Scientist: How does a binder grip an exposed leucine and tryptophan when they sit among arginines, which are long, flexible and positively charged? That is the problem posed by a mostly helical site on our target, an AAA+ ATPase domain-containing protein from Planctomycetaceae.

The target sequence is: MSQFFQPARKNPFATEHLLSIPYLYQDTSLNELIERFEQMGSRAALVGPEGHGKTTLQETMAAEYERRGVKTHWIRVSRDTPHLPKGIFKQLAEQTAPEDLILFDGVEQISRLAWWRFRRTLKPGQACLITTHTPGWFPTLHDCATDQVLLSEIIARLPISDIQIDSSEIGEIWLKHRGDLRQALFDLYDRYASGEFSLANALPLSE

The starting minibinder, 69 residues long, is: MESKEDQFFEILYKLFKRNGVSEEDGEDFLADFVKKFKSLPFRENLDKFFDEIVERLVKEFKKFLKRLR

This is the structural model for those sequences.
């Protein structure tokens, strides 16, 4: 039976650390996404199953637009509240400018009639980036379903100092959860809390 | 460049406005109407049978209005 020391330390996979990490791409990759978004007419979707980094990428793109001086406006709809906010059509018409970016997270939760009406409320040329589970709403900018590299990049940004996680462990956790990033990160949290990782700079004990 | 789905919703929304149908009642009507199309996805049905579907829409909407007071 191996012995494994778990120092008394904060869990690096805690939600507070995860919420502070921007969705990371190489600078060239983020700029390429933004260029493609604009070439598509600035109305496009980030597509993928729940927990696959759509919202994180959407937030990363929004932050870059804000850095460039573009005002952003958020609509977030969830399974628990599957309706557009009351007064949203008036708000979009009266409180946004044509050059502003509209961000809509959770489009699949509203009806097709509501989606049609939302699209009519967007001003000519007004940019809109959405997230969906399936294609068929706006054209797909990026398919978020497949990037194990994203999990590795998130892990690299976390404040991990006392353990080692190799690429094979990351791959196993990714496959176990079938690419569900949120569940993979919860699994990492639990494994850290249970002391299941090798200590940094330590050899595993054989007995 | 309007899709058949967009043209359908334009017609539907005009029917609701002209007849004072609330957004909630209109959503309920639409949900029931779409359920009547069983063999193909509704968007594919619109691409193939737009005029027939609009004709059926008008008939079903008239029945719906009679059920409202």
């Amino acid at each position: 039976m191996s012995q494994f020391f778990q120092p008394a330390r904060k869990n690096p996979f805690a939600t507070e650390h995860l919420l502070s990490i921007p969705y990371l791409y190489q600078d060239t990759s983020l700029n390429e996404l933004i260029e493609r978004f604009e070439q598509m007419g600035s109305r496009a979707a980030l597509v993928g199953p729940e927990g696959h980094g759509k919202t994180t990428l959407q937030e990363t793109m929004a932050a870059e637009y804000e850095r460039r001086g573009v005002k952003t406006h958020w609509i977030r709809v969830s399974r628990d509240t599957p309706h557009l906010p009351k007064g949203i059509f008036k708000q979009l018409a009266e409180q946004t400018a044509p050059e502003d970016l509209i961000l809509f997270d959770g489009v699949e939760q509203i009806s097709r009639l509501a989606w049609w009406r939302f699209r009519r409320t967007l001003k000519p040329g007004q940019a809109c980036l959405i997230t969906t589970h399936t294609p068929g709403w706006f054209p797909t900018l990026h398919d978020c379903a497949t990037d194990q590299v994203l999990l590795s990049e998130i892990i690299a940004r976390l404040p991990i100092s006392d353990i080692q996680i190799d690429s094979s462990e990351i791959g196993e956790i990714w496959l176990k959860h079938r690419g569900d990033l949120r569940q993979a990160l919860f699994d990492l949290y639990d494994r850290y809390a249970s002391g299941e990782f090798s200590l940094a700079n330590a050899l595993p004990l054989s007995e | 460049m309007e899709s058949k789905e967009d043209q359908f919703f334009e017609i539907l929304y005009k029917l609701f406005k002209r007849n004072g149908v609330s957004e909630e009642d209109g959503e309920d009507f639409l949900a029931d109407f779409v359920k009547k199309f069983k063999s193909l996805p509704f968007r594919e049905n619109l691409d193939k049978f737009f005029d027939e579907i609009v004709e059926r829409l008008v008939k079903e909407f008239k029945k719906f209005l009679k059920r409202l007071r």

Colleague: Every structure and outcome here is predicted, and none rests on measured binding. In the starting model, the binder's first helix lays Asp6, Phe9, Glu10 and Tyr13 against the target's Trp116, while its second helix brings Glu27 and Leu30 to the target's Leu113. Of the residues we discuss, those numbered above 69 are the target's and the rest are the binder's. Each trial makes one replacement in the baseline, the best design so far, and is judged against it.

Scientist: Does Asp6 to Glu leave binding unchanged?

Colleague: No, predicted binding goes down. Asp6 rests against Trp116, makes a backbone hydrogen bond with it and forms a salt bridge with Arg119. With glutamate, the binder has no reliable placement. The charge is the same, so the extra methylene probably spoils the fit.

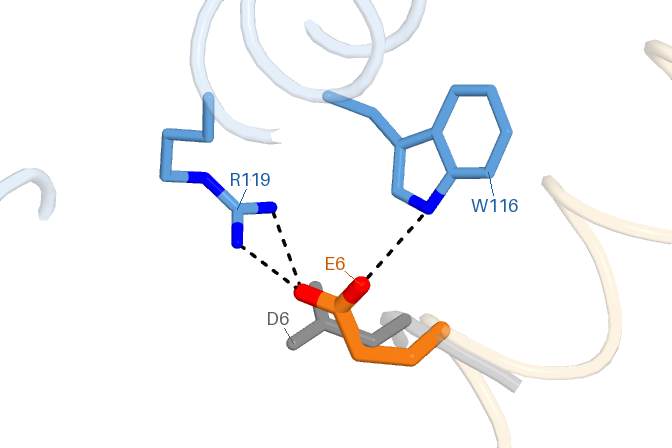
Asp6 to Glu near Trp116 and Arg119, with the old side chain gray, the new one orange and target residues blue. Here and below, any dashes link polar atoms that lie close in one sampled model; the discussion ignores those that don't recur across predictions.

Scientist: Tell me plainly whether Asp6 to Met helps or harms binding.

Colleague: It harms predicted binding badly, and the bound arrangement becomes uncertain. Methionine could in principle lie against a tryptophan, but it is longer than aspartate and has no charge to offer Arg119.

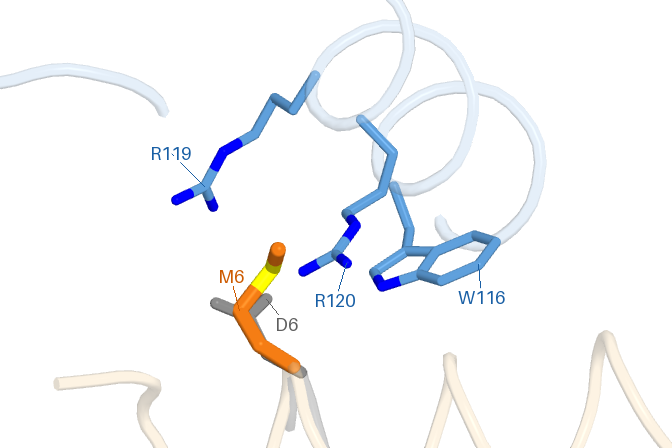
Asp6 to Met, with the target's Trp116, Arg119 and Arg120.

Scientist: Is the Phe9 to Asp variant worth synthesizing if I want tighter binding?

Colleague: No, it is expected to bind far worse. Phe9 lies across Arg112, Leu113 and Trp116, and no convincing complex emerges with aspartate. Despite the arginines nearby, this spot seems to need a nonpolar group.

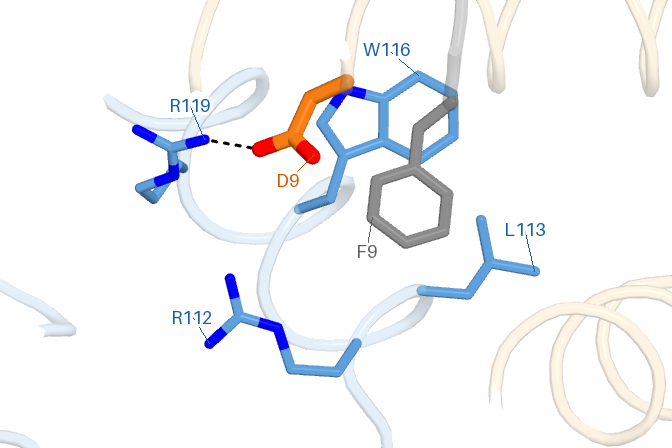
Phe9 to Asp, facing the target's Arg112, Leu113, Trp116 and Arg119.

Scientist: Does Tyr13 to Thr reduce how well the binder holds the target?

Colleague: Yes, the modelled hold is greatly reduced. Tyr13 leans on Trp116 and Arg117 and hydrogen-bonds to that arginine, whereas the variant cannot be placed with confidence. Threonine may be too short to reach them, and its branched beta carbon suits helices poorly.

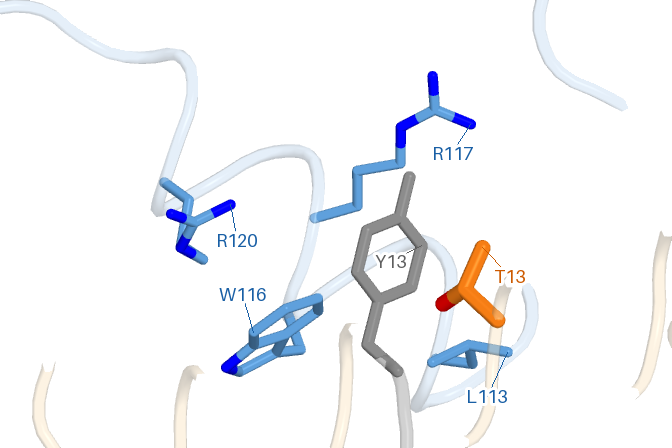
Tyr13 to Thr, beside the target's Leu113, Trp116, Arg117 and Arg120.

Scientist: Is Asp6 to Tyr bad news for binding?

Colleague: Yes, the prediction is very bad news, with no trustworthy bound structure. The ring cannot reproduce the salt bridge to Arg119 and may crowd Trp116. Position 6 appears to need both shortness and negative charge.

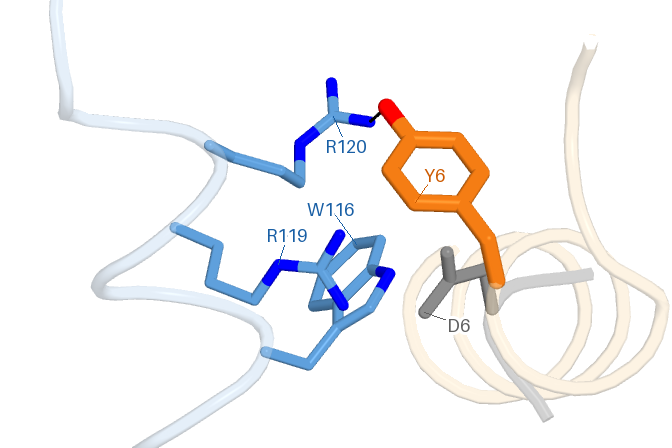
Asp6 to Tyr, with the target's Trp116, Arg119 and Arg120.

Scientist: Does Leu30 to Tyr leave binding unchanged?

Colleague: No, predicted binding goes up sharply, and Tyr30 enters the baseline. Both side chains touch Leu113 from the second helix, and Glu27 actually loses its packing against that leucine. The contacts alone don't explain the gain, though a broad ring may cover this part of the site better.

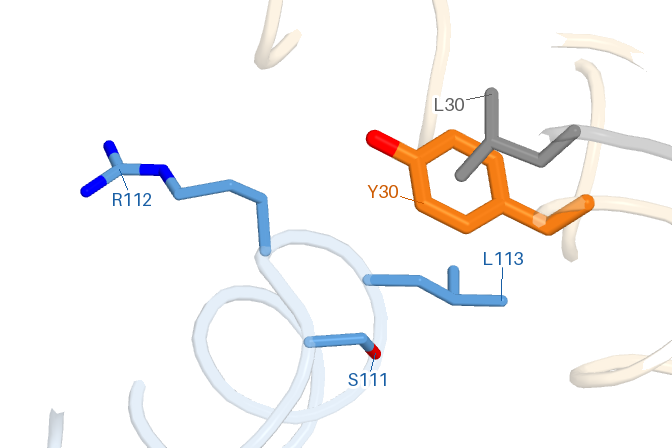
Leu30 to Tyr, near the target's Ser111, Arg112 and Leu113.

Scientist: Tell me whether Phe9 to Leu helps or harms.

Colleague: Neither, really, in the prediction, so Phe9 stays. Leucine keeps Leu113 and Trp116 but lets go of Arg112, and a salt bridge that this baseline makes from Glu10 to Arg120 also disappears. Covering the two hydrophobic residues seems to be the main job of position 9.

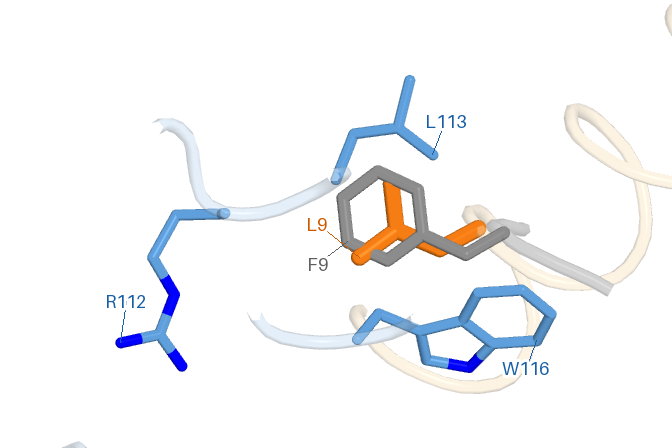
Phe9 to Leu, facing the target's Arg112, Leu113 and Trp116.

Scientist: Is Glu27 to Leu worth making for tighter binding?

Colleague: No, computed binding is far worse. Glu27, on the second helix, hydrogen-bonds to Ser111 in a target loop. Leucine's side chain cannot do that, and the variant finds no dependable position, which suggests that this polar contact helps locate the binder.

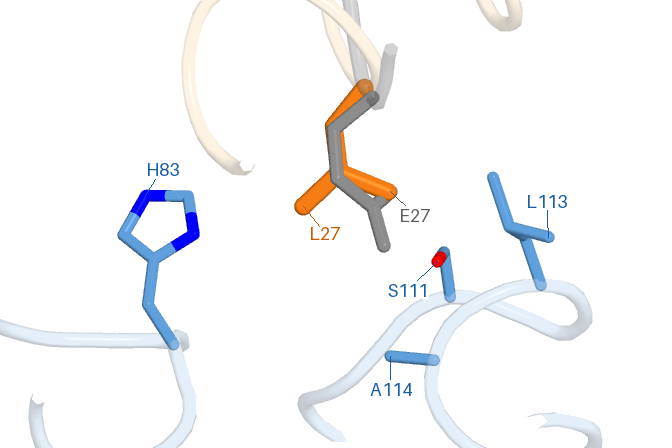
Glu27 to Leu, with the target's His83, Ser111, Leu113 and Ala114.

Scientist: Does Glu10 to Asp loosen the binder's hold?

Colleague: No, the predicted hold is about the same, and the baseline keeps Glu10. Glutamate lies against Trp116 and pairs with Arg120, while the shorter aspartate only grazes the tryptophan and loses the pairing. Those contacts apparently contribute little, perhaps because water competes well with an exposed salt bridge.

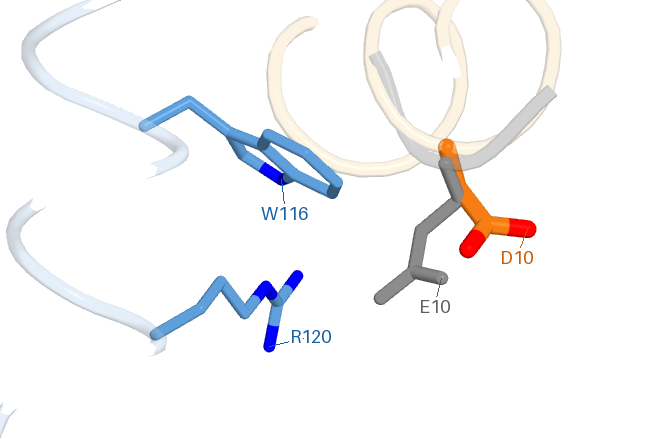
Glu10 to Asp, beside the target's Trp116 and Arg120.

Scientist: Is Phe9 to Trp bad news?

Colleague: Yes, predicted binding falls steeply. Phenylalanine fits against Arg112, Leu113 and Trp116, but with tryptophan the docking is uncertain. Since leucine is tolerated, the likely trouble is the bulk of the double ring.

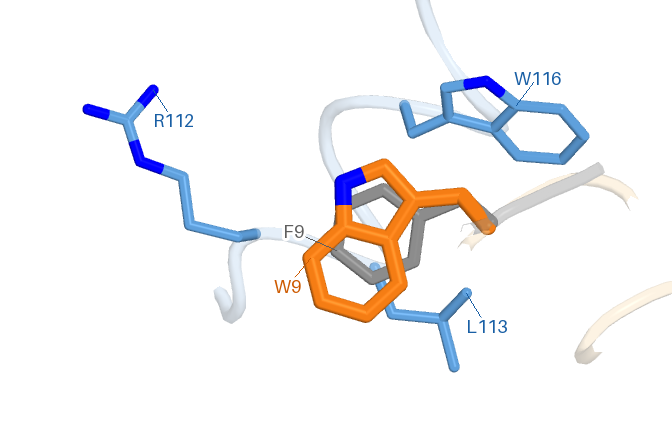
Phe9 to Trp, facing the target's Arg112, Leu113 and Trp116.

Scientist: Does Tyr30 to Ile leave binding as it is?

Colleague: No, modelled binding goes far down. Isoleucine still meets Leu113, but the binder's Leu12 loses contact with that residue. Glu27 regains its packing there and Asp6 its backbone hydrogen bond to Trp116, without making up the loss. With leucine and isoleucine both well behind tyrosine, position 30 seems to prefer the larger aromatic side chain.

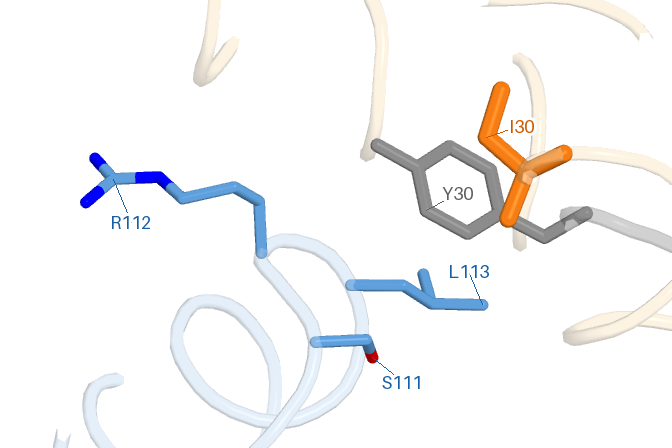
Tyr30 to Ile, near the target's Ser111, Arg112 and Leu113.

Scientist: Plainly, does Tyr13 to Glu help or harm?

Colleague: It helps predicted binding, and Glu13 joins Tyr30 in the baseline. Where tyrosine lies against Trp116 and Arg117, glutamate keeps the tryptophan contact and forms a salt bridge with the arginine. Glu27 also pairs with Arg117 and returns to Leu113, while Glu23 gives up its own bridge to Arg117. Glutamate plausibly suits this spot because its methylenes can pack while its tip meets the positive charge.

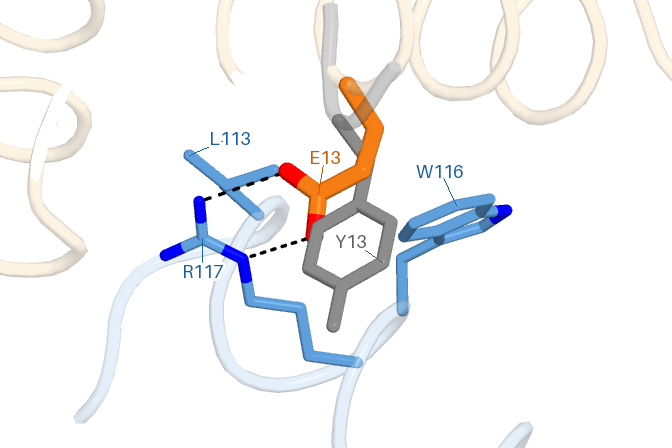
Tyr13 to Glu, beside the target's Leu113, Trp116 and Arg117.

Scientist: If my goal is tighter binding, is Phe9 to Val worth synthesizing?

Colleague: No, it is predicted to bind far worse, with no well-defined complex. Valine is nonpolar but probably too short to span Leu113 and Trp116 as phenylalanine and leucine do. It is also a poorer helix former.

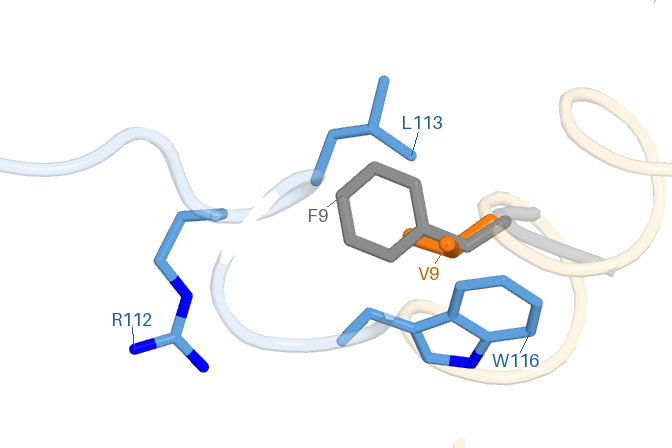
Phe9 to Val, laid onto the earlier design's pose, with the target's Arg112, Leu113 and Trp116.

Scientist: Does Leu12 to Phe reduce the hold on the target?

Colleague: Yes, the computed hold is reduced. Either side chain reaches Leu113 from the first helix, and Glu23 even gains a contact with Arg117. The contacts leave this loss unexplained.

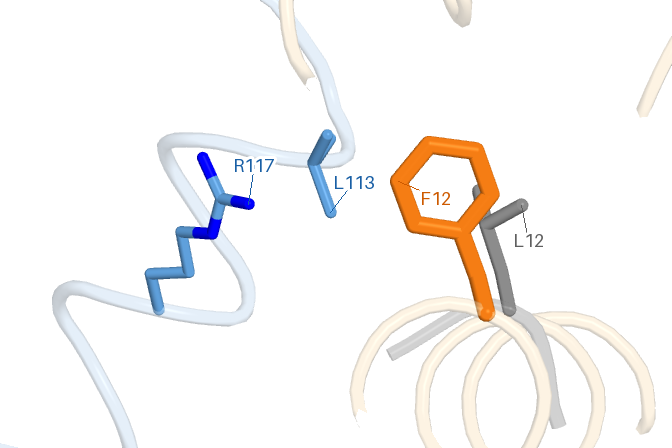
Leu12 to Phe, near the target's Leu113 and Arg117.

Scientist: Is Glu13 to Ile bad news for binding?

Colleague: Yes, expected binding is far weaker. Isoleucine touches Leu113, Trp116 and Arg117, but the arginine loses its salt bridges from positions 13 and 27, turning to Glu23 for packing and pairing instead. Extra nonpolar contact seems a poor trade for that arrangement. Isoleucine also shares threonine's beta branching, which may count against both.

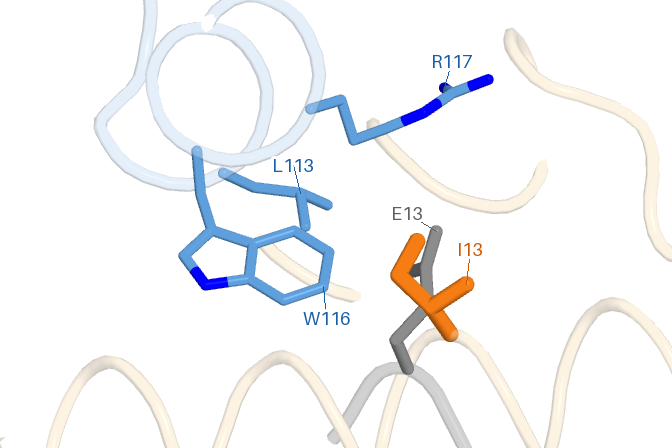
Glu13 to Ile, beside the target's Leu113, Trp116 and Arg117.

Scientist: Does Glu23 to Leu leave binding unchanged?

Colleague: Yes, predicted binding is essentially unchanged, so Glu23 stays. In this baseline it rests on the target's Phe89 from the second helix and has no salt bridge to lose. Leucine keeps that contact and adds one with Arg117, to no clear benefit.

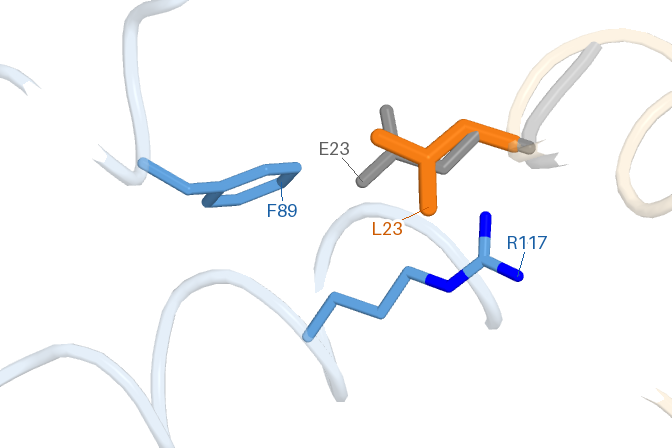
Glu23 to Leu, with the target's Phe89 and Arg117.

Scientist: Tell me plainly whether Gly26 to Phe helps or harms.

Colleague: It harms modelled binding severely. Gly26, in the second helix, only brushes Leu113, and with phenylalanine the binder's position is in doubt. There may be no room for a ring, so a light contact need not mean a gap to fill.

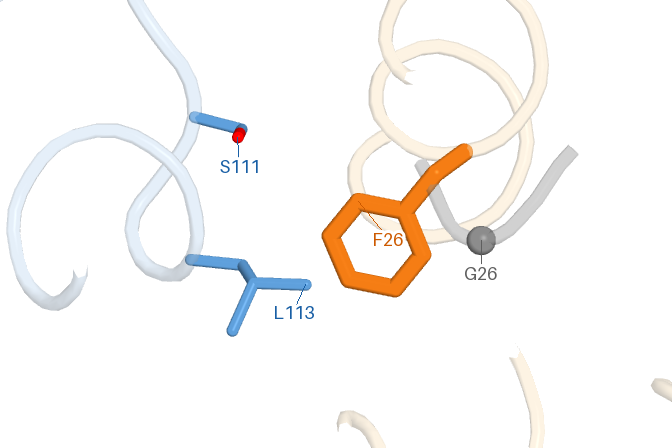
Gly26 to Phe, near the target's Ser111 and Leu113.

Scientist: Which design is best overall?

Colleague: The one carrying Leu30 to Tyr and Tyr13 to Glu. It is predicted to bind far better than the start, and its interface is modelled with confidence.

Its sequence is: MESKEDQFFEILEKLFKRNGVSEEDGEDFYADFVKKFKSLPFRENLDKFFDEIVERLVKEFKKFLKRLR

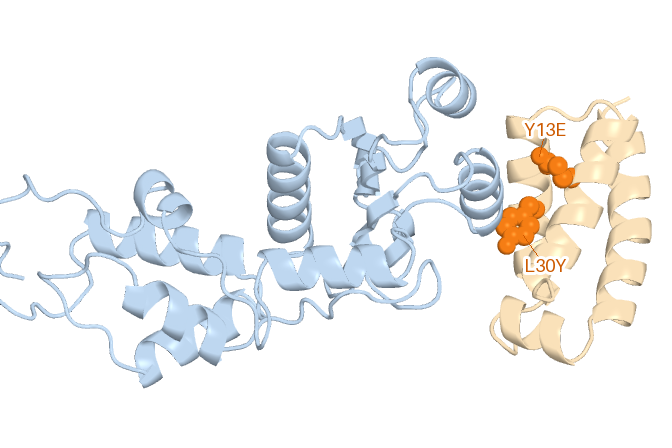
The whole final complex, with the target pale blue, the binder pale orange and the changed side chains, Glu13 and Tyr30, as orange spheres.

Scientist: What does this target want from a binder, then?

Colleague: The predictions favor a closely fitted cover over the target's Leu113 and Trp116. That means phenylalanine or leucine at binder position 9, leucine rather than phenylalanine at 12, and tyrosine at 30, where it lies against Ser111 and Leu113.

Around that center, they favor acids with the right reach: a short Asp6 for Arg119, Glu13 for Arg117, and Glu27, which pairs with Arg117 and hydrogen-bonds to Ser111 and the backbone of Ala114. Glu5 pairs with Arg112, though no trial tests its importance. Positions 10 and 23 each tolerate the one replacement tried.

The predictions argue against longer side chains at 6, a charged, undersized or oversized residue at 9, beta branching at 13, and a ring at 26. They also disfavor trading the acids at 6, 13 or 27 for hydrophobic residues, even where that adds packing.